# Mutating a minibinder against an AsnC family regulator

A lone tryptophan sits beside a proline in a loop of the target, an AsnC family transcriptional regulator from the Terrabacteria group. The sequence shown may be just one domain of that protein.

Target sequence: MAVTAVVLLKLEPGKARQAIQRIGRVVGVREAHVITGPWDGICMAEARDLSALGSLVISKIQRVDGVEDTLTCLVV

Starting minibinder, 91 residues: SERELYEDLARKFREYWEESSSAREAYERFEEYARERRGAPGYKANVRAVFKEAVERARREGRQEDALFIALAAAMGADAAEEMMRRLRRR

Co-folded model of the target and the binder:
């Protein structure tokens, strides 16, 4: 069974829409949205296991231009 | 100062966390308290830091669903967070 996480995103001002669009195209990301409030974006990430989920966040999501910080919360 | 704001917000979240009967109640009490400080310099960064600590604390305490609720509520509000959790739990 795949693992799912919610990833909250702090995005660089002025780059939120482009960052979210790129994040939404990452394999394993189901949804990505610009939001308002303390966080600038949210996405849903799925992977085959926890190791793959960690790689998805660190190696793909965090490397998108405009992503400044993330908070990952596993869906249980 | 920004440090003083962070310390105040973090203390209040912890108090509400310990006093409340649910993560939702704690979040709503915190959000009401924090809203009055929305104009302060560094507000968003401090609130992000408070929520990050709160999620990590809930996880360390073995309260994984509460951690998820806090993360979602911080992003979309308590009502939407509960709806999303119901969606995610149905598999």
């Amino acid at each position: 069974m795949a693992v799912t996480a919610v990833v909250l995103l702090k995005l660089e001002p002025g780059k939120a829409r482009q960052a979210i669009q790129r994040i939404g195209r990452v394999v394993g990301v189901r949804e990505a949205h610009v939001i308002t409030g303390p966080w600038d974006g949210i996405c849903m990430a799925e992977a085959r296991d926890l190791s793959a989920l960690g790689s998805l966040v660190i190696s793909k999501i965090q490397r998108v231009d405009g992503v400044e910080d993330t908070l990952t919360c596993l869906v249980v | 100062s920004e440090r003083e704001l962070y310390e105040d917000l973090a203390r209040k979240f912890r108090e509400y966390w310990e006093e409340s009967s649910s993560a939702r109640e704690a979040y709503e009490r915190f959000e009401e308290y924090a809203r009055e400080r929305r104009g302060a310099p560094g507000y968003k960064a401090n609130v992000r830091a408070v929520f990050k600590e709160a999620v990590e604390r809930a996880r360390r305490e073995g309260r994984q669903e509460d951690a998820l609720f806090i993360a979602l509520a911080a992003a979309m509000g308590a009502d939407a967070a509960e709806e999303m959790m119901r969606r995610l739990r149905r598999r």

All structures and binding outcomes here are computer predictions, not measurements. Every mutation is made in the binder, and each mutant is built on and compared with the baseline, the best design so far.

## 1. Arg48 to Leu

Would Arg48 to Leu disrupt binding to the target?

Prediction: Yes, modelled binding is severely disrupted. In helix 3, Arg48 lies against target Lys10, Pro38 and Trp39 and hydrogen-bonds to the Pro38 backbone. Leucine removes a positive charge near that lysine but cannot make the bond, and the mutant has no reliable docking position. Arginine's reach and bonding probably outweigh the repulsion.

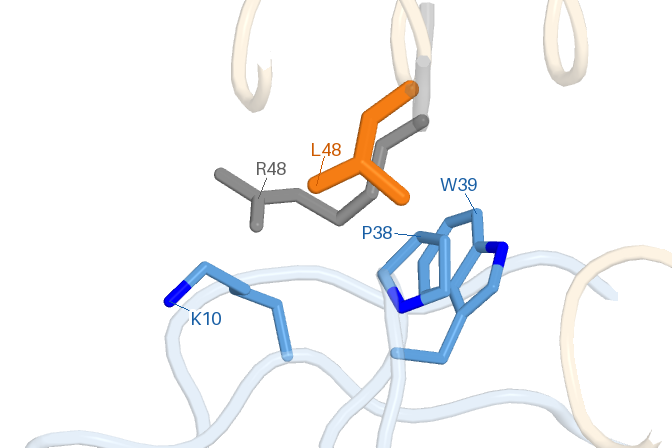
Arg48 to Leu beside target Lys10, Pro38 and Trp39, with the old side chain gray, the new one orange and target residues blue. Dashes in these pictures mark polar contacts in a single prediction; the discussion ignores those that don't recur across predictions.

## 2. Leu68 to Tyr, Ala74 to Met

Explain what Leu68 to Tyr with Ala74 to Met does to binding.

Prediction: The pair greatly impairs computed binding. In helix 4, Leu68 nestles against target Val6, Cys73 and Val75, while Ala74 grazes target Pro38 and Trp39. No convincing complex emerges afterward. Either larger side chain could crowd the interface.

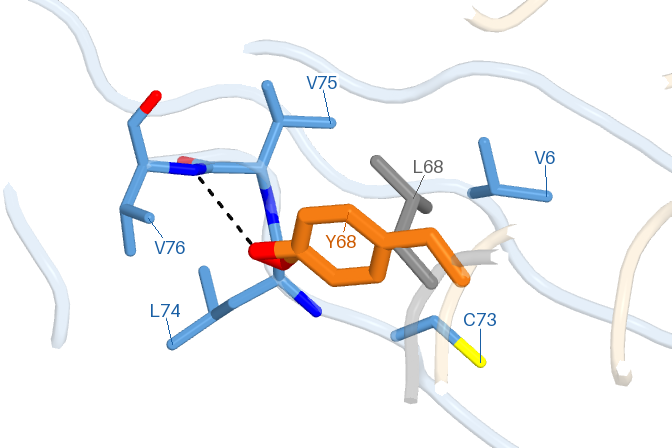
Leu68 to Tyr near target Val6, Cys73 and Val75.

## 3. Lys44 to Asp, Arg48 to Phe

True or false: Lys44 to Asp with Arg48 to Phe would boost affinity.

Prediction: False; expected affinity falls sharply. Lys44, in helix 3, only brushes target Gly37 and Pro38. Phenylalanine, like leucine, cannot supply Arg48's hydrogen bond, a likely cause, though the mutant's placement is uncertain and the charge reversal may contribute.

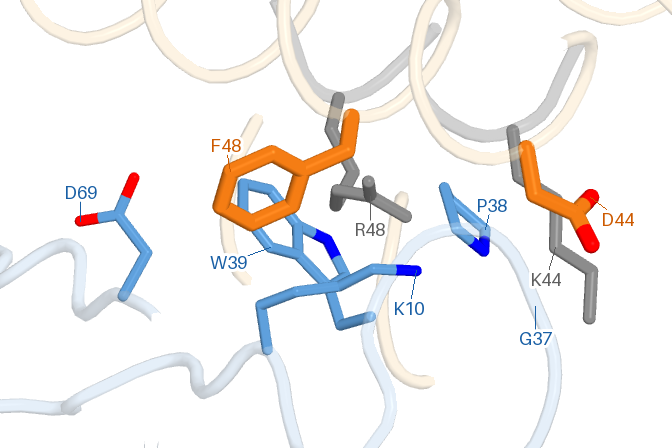
Arg48 to Phe and Lys44 to Asp near target Lys10, Gly37, Pro38 and Trp39.

## 4. Leu68 to Phe, Ala71 to Met

Would Leu68 to Phe with Ala71 to Met disrupt binding?

Prediction: Yes, it is predicted to be far weaker. Both original helix 4 residues touch target Cys73, and the mutant cannot be placed with confidence. The replacements remain hydrophobic, which suggests a problem of size or shape.

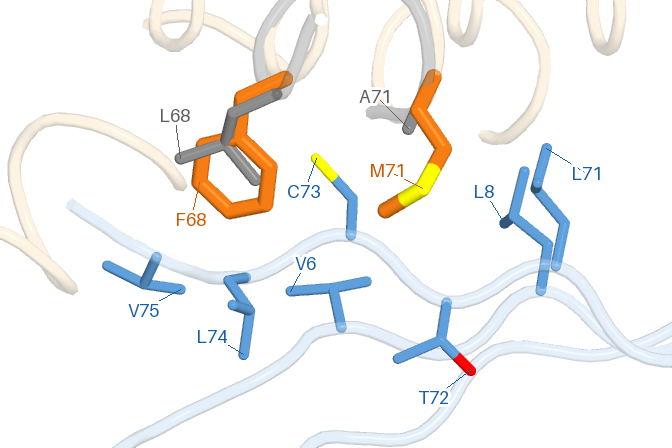
Leu68 to Phe and Ala71 to Met near target Val6, Leu8, Cys73 and Val75.

## 5. Lys52 to His, Ala71 to Leu

What do Lys52 to His and Ala71 to Leu together do to binding?

Prediction: They badly impair modelled binding. Lys52, in helix 3, forms a salt bridge with target Asp69 and leans on target Leu71. The shorter, mostly neutral histidine may lose that bridge, while leucine may crowd target Cys73. Neither is tested alone, and the new contacts are unresolved.

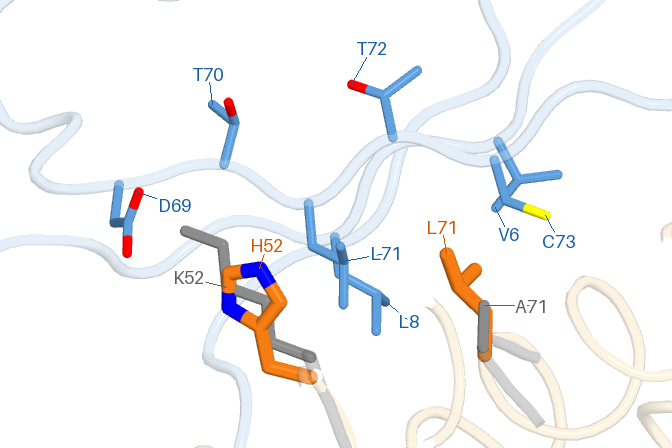
Ala71 to Leu and Lys52 to His near target Asp69, Leu71 and Cys73.

## 6. Arg48 to Leu, Val55 to Met

True or false: Arg48 to Leu with Val55 to Met would raise affinity.

Prediction: False; computed affinity drops steeply. Val55, in helix 3, rests on target Leu71, but the mutant has no dependable fit. Arg48 to Leu is already damaging alone, so this shows only that methionine fails to rescue it.

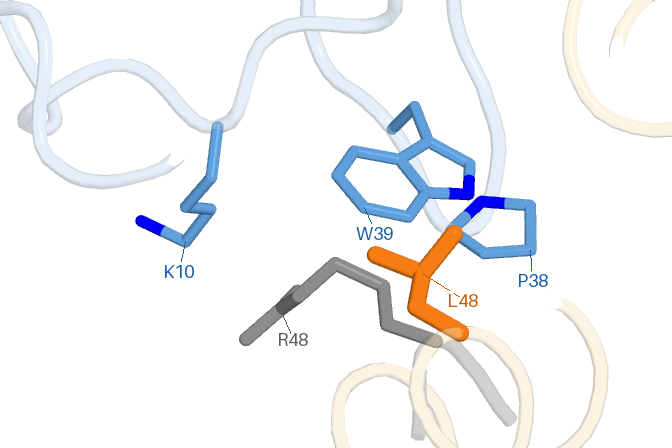
Arg48 to Leu, overlaid on the baseline's pose, near target Lys10, Pro38 and Trp39.

## 7. Arg48 to Thr

Would Arg48 to Thr disrupt binding?

Prediction: Yes, expected binding suffers heavily. No trustworthy arrangement replaces arginine's hold on target Pro38 and Trp39. Threonine can donate a hydrogen bond but is probably too short to reach the loop.

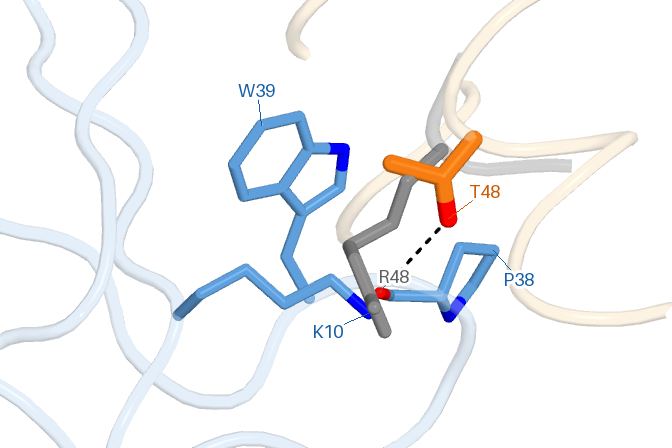
Arg48 to Thr near target Lys10, Pro38 and Trp39.

## 8. Leu72 to Phe, Leu88 to Trp

Explain how Leu72 to Phe with Leu88 to Trp affects binding.

Prediction: Modelled binding is much worse. Leu72, in helix 4, meets target Val6, and Leu88, in helix 5, covers target Met44 and Val75. Docking becomes uncertain, perhaps because one or both rings are too bulky for this hydrophobic patch.

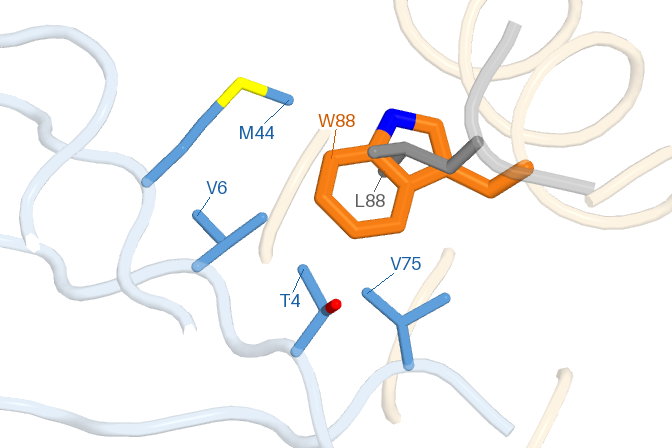
Leu88 to Trp near target Thr4, Val6, Met44 and Val75.

## 9. Leu88 to Asn

True or false: Leu88 to Asn would boost affinity.

Prediction: False; predicted affinity plunges. Asparagine is close to leucine in size, yet yields no credible complex. Burying its polar amide against target Met44 and Val75 would likely cost hydrogen bonds to water without replacing them.

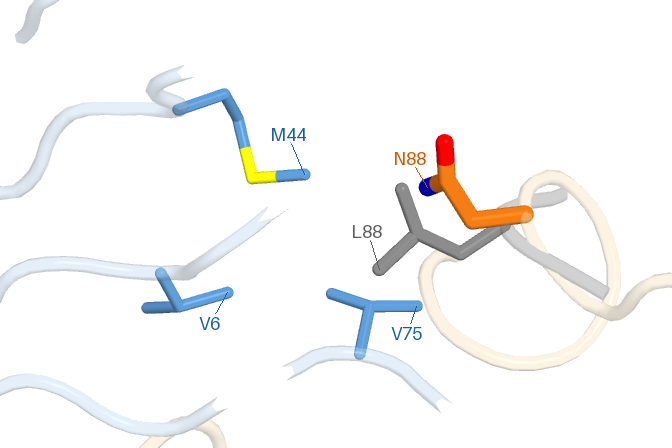
Leu88 to Asn near target Val6, Met44 and Val75.

## 10. Tyr16 to Phe

Would Tyr16 to Phe disrupt binding?

Prediction: No, computed binding looks undisturbed. Neither ring at this helix 1 position keeps contact with the target, so the hydroxyl seems dispensable. With no clear gain, the baseline keeps tyrosine.

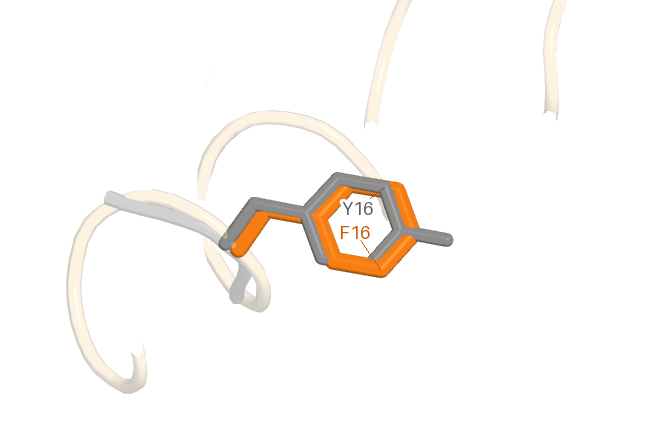
Tyr16 to Phe, with no target residue close enough to draw.

## 11. Leu68 to Trp

Explain what Leu68 to Trp does to binding.

Prediction: It strongly impairs expected binding. Leucine's fit against target Val6, Cys73 and Val75 gives way to an ill-defined complex. This single mutation supports the inference, consistent with the earlier tyrosine and phenylalanine mutants, that the spot has little room for a ring.

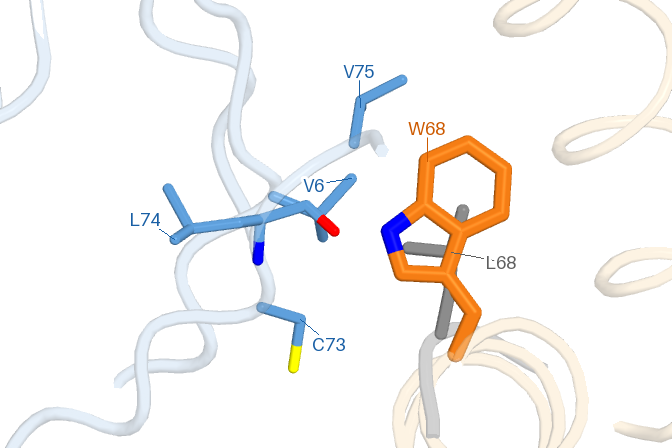
Leu68 to Trp near target Val6, Cys73 and Val75.

## 12. Arg48 to Lys, Lys52 to Glu

True or false: Arg48 to Lys with Lys52 to Glu would increase affinity.

Prediction: False; modelled affinity is far lower. Lysine keeps arginine's charge but lacks its flat guanidinium group for engaging the target loop, and glutamate could turn the salt bridge with target Asp69 into repulsion. The mutant docks unreliably, and either change could be responsible.

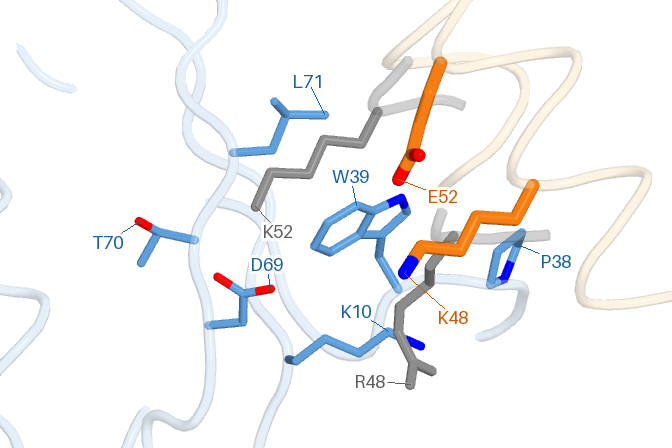
Arg48 to Lys and Lys52 to Glu near target Lys10, Pro38, Trp39 and Asp69.

## 13. Val47 to Trp, Ala71 to Tyr

Would Val47 to Trp with Ala71 to Tyr disrupt binding?

Prediction: Yes, a large loss is expected. Val47, in helix 3, sits against target Pro38, and binder Ala71 against target Cys73. A big ring at either position may hold the proteins apart, although no reliable structure shows this.

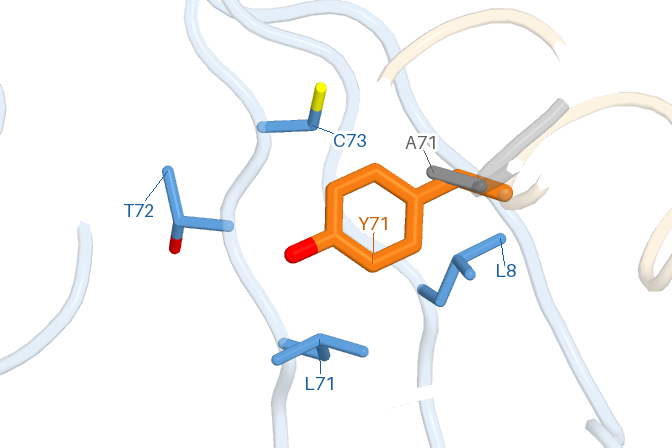
Ala71 to Tyr near target Leu8, Leu71, Thr72 and Cys73.

## 14. Arg59 to Asn

How does Arg59 to Asn affect binding?

Prediction: It leaves computed binding about the same. Arg59, in helix 3, hydrogen-bonds to the backbone of target Thr72. Asparagine makes no lasting contact, and binder Leu68 loses touch with target Cys73. The contacts do not explain why these losses cost so little. The baseline stands.

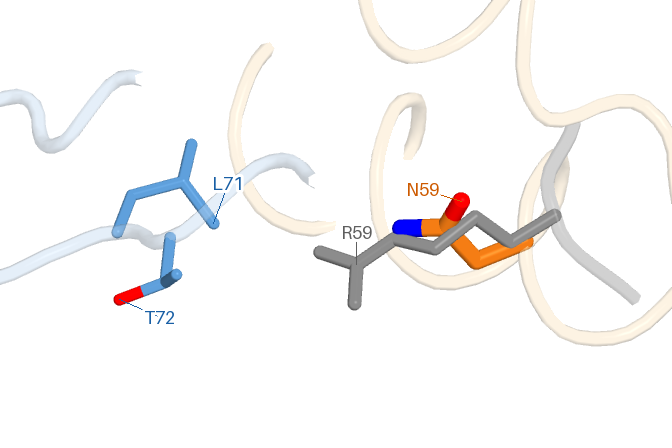
Arg59 to Asn near target Leu71 and Thr72.

## 15. Glu83 to Arg

True or false: Glu83 to Arg would boost affinity.

Prediction: True, modelled affinity goes up. Neither residue at this helix 5 position steadily touches the target, so contacts offer no explanation; the charge reversal may act indirectly. Arg83 joins the baseline.

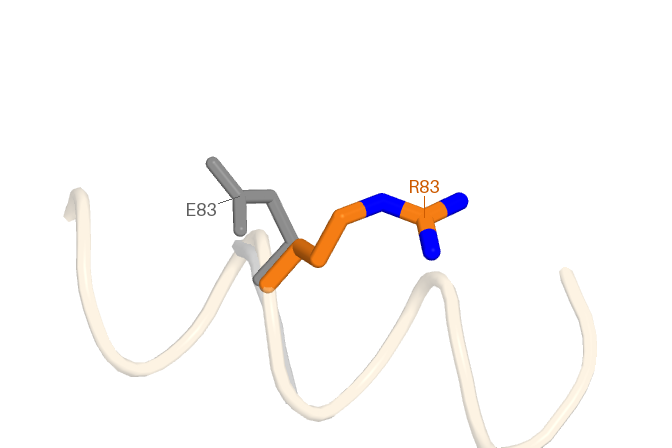
Glu83 to Arg, with no target residue close enough to draw.

## 16. Arg59 to Gln

Would Arg59 to Gln disrupt binding?

Prediction: No, it enhances predicted binding. Glutamine keeps the hydrogen bond to the backbone of target Thr72, adds one to that of Leu74 and rests against Cys73. Binder Gln64 also gains a bond to the target Leu74 backbone, and binder Glu56 now meets target Leu71.

An amide can both donate and accept hydrogen bonds, which suits an exposed strand backbone. Asparagine has the same group but presumably falls short. Gln59 is carried forward.

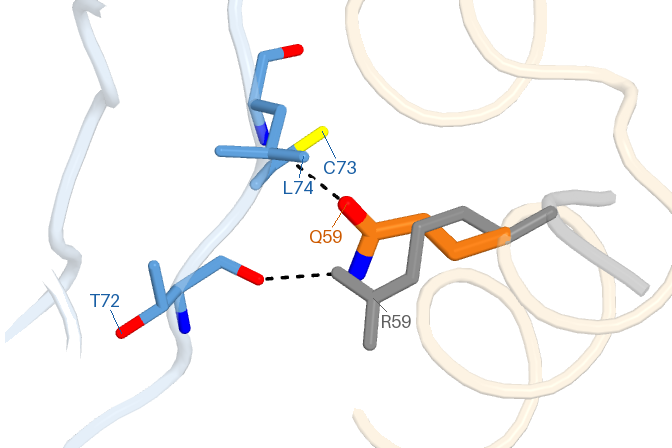
Arg59 to Gln near target Thr72, Cys73 and Leu74.

## 17. Arg38 to Glu

Explain what Arg38 to Glu does to binding.

Prediction: Expected binding is essentially unchanged. This binder loop position has no persistent target contact with either charge, which may explain its tolerance. The baseline retains arginine.

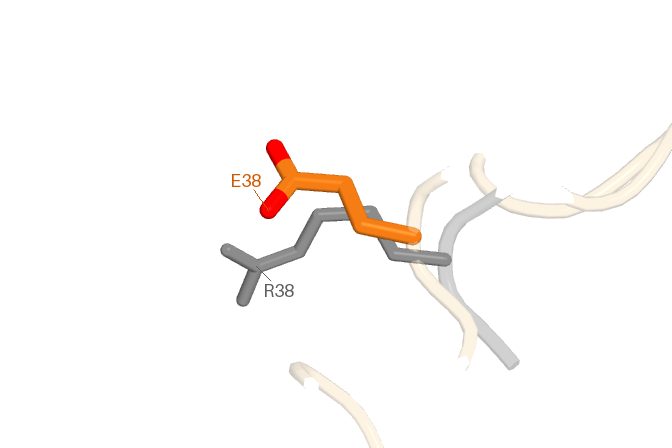
Arg38 to Glu, with no target residue close enough to draw.

## 18. Phe51 to Leu, Ala80 to Gly

True or false: Phe51 to Leu with Ala80 to Gly would raise affinity.

Prediction: True, computed affinity rises. Phe51, in helix 3, presses on target Pro38, which leucine only skims. Position 80, in helix 5, has no steady target contact before or after. Smaller residues might let the helices settle differently, but the contacts do not account for the gain, and neither mutation can be credited alone. Both enter the baseline.

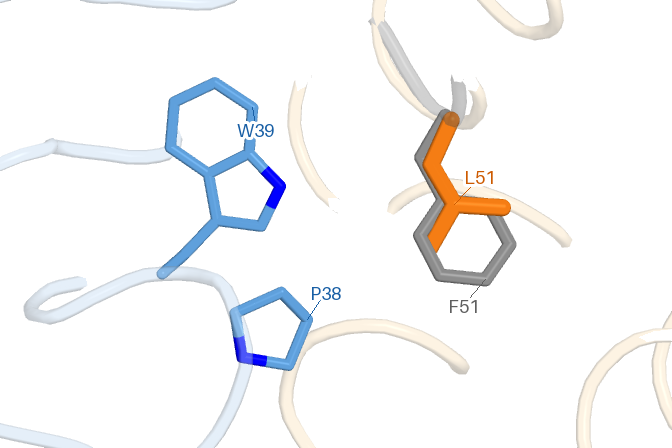
Phe51 to Leu near target Pro38 and Trp39.

## 19. Arg48 to Leu, Leu68 to Asp

Would Arg48 to Leu with Leu68 to Asp disrupt binding?

Prediction: Yes, modelled binding is far poorer. The mutant gives up arginine's bond to target Pro38 and finds no convincing fit. A charge facing target Val6, Cys73 and Val75 is probably costly too, but Arg48 to Leu could explain the loss by itself.

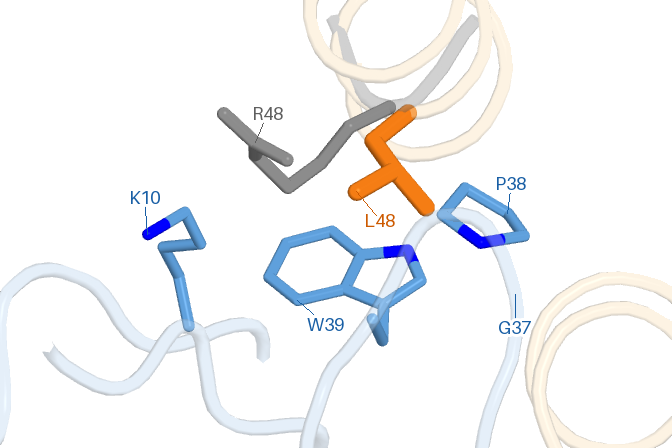
Arg48 to Leu, overlaid on the baseline's pose, near target Lys10, Gly37, Pro38 and Trp39.

## What this target wants from a binder

The best design carries Phe51 to Leu, Arg59 to Gln, Ala80 to Gly and Glu83 to Arg. Its predicted binding is far better than the starting design's, and its interface is modelled with confidence.

Final sequence: SERELYEDLARKFREYWEESSSAREAYERFEEYARERRGAPGYKANVRAVLKEAVERAQREGRQEDALFIALAAAMGADGAERMMRRLRRR

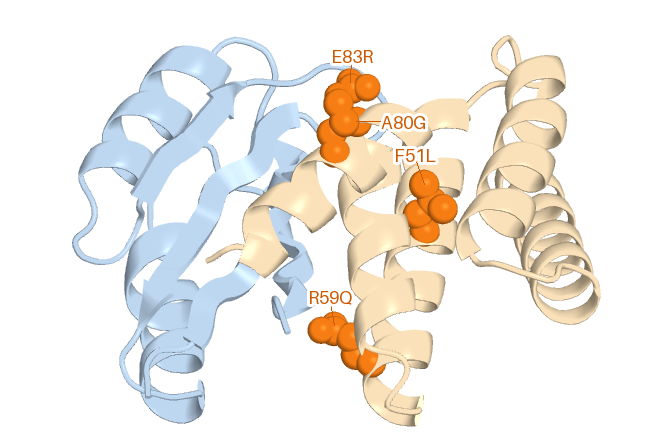
The final complex, with the target pale blue, the binder pale orange and side chains that differ from the start as orange spheres.

At the target's Pro38 and Trp39 loop, the predictions favor a long hydrogen-bond donor, binder Arg48, beside a compact Val47. Along the strand, they favor binder Gln59 bonding to the backbone of target Thr72 and Leu74, supported by binder Gln64. The best design also keeps a positive Lys52 opposite target Asp69, though that residue is never mutated alone.

Over the target's hydrophobic Val6, Met44, Cys73 and Val75, the predictions favor medium-sized aliphatic side chains, especially binder Leu68 and Leu88. Binder Val55, Ala71 and Leu72 complete the packing, with evidence only from paired mutations.

The changes to avoid are shortening Arg48, placing a bulky ring at binder position 68 and making position 88 polar. Enlarging Ala71 also looks risky. The predictions favor keeping Arg83 and the Leu51 and Gly80 pair, even though these binder residues make little or no direct contact.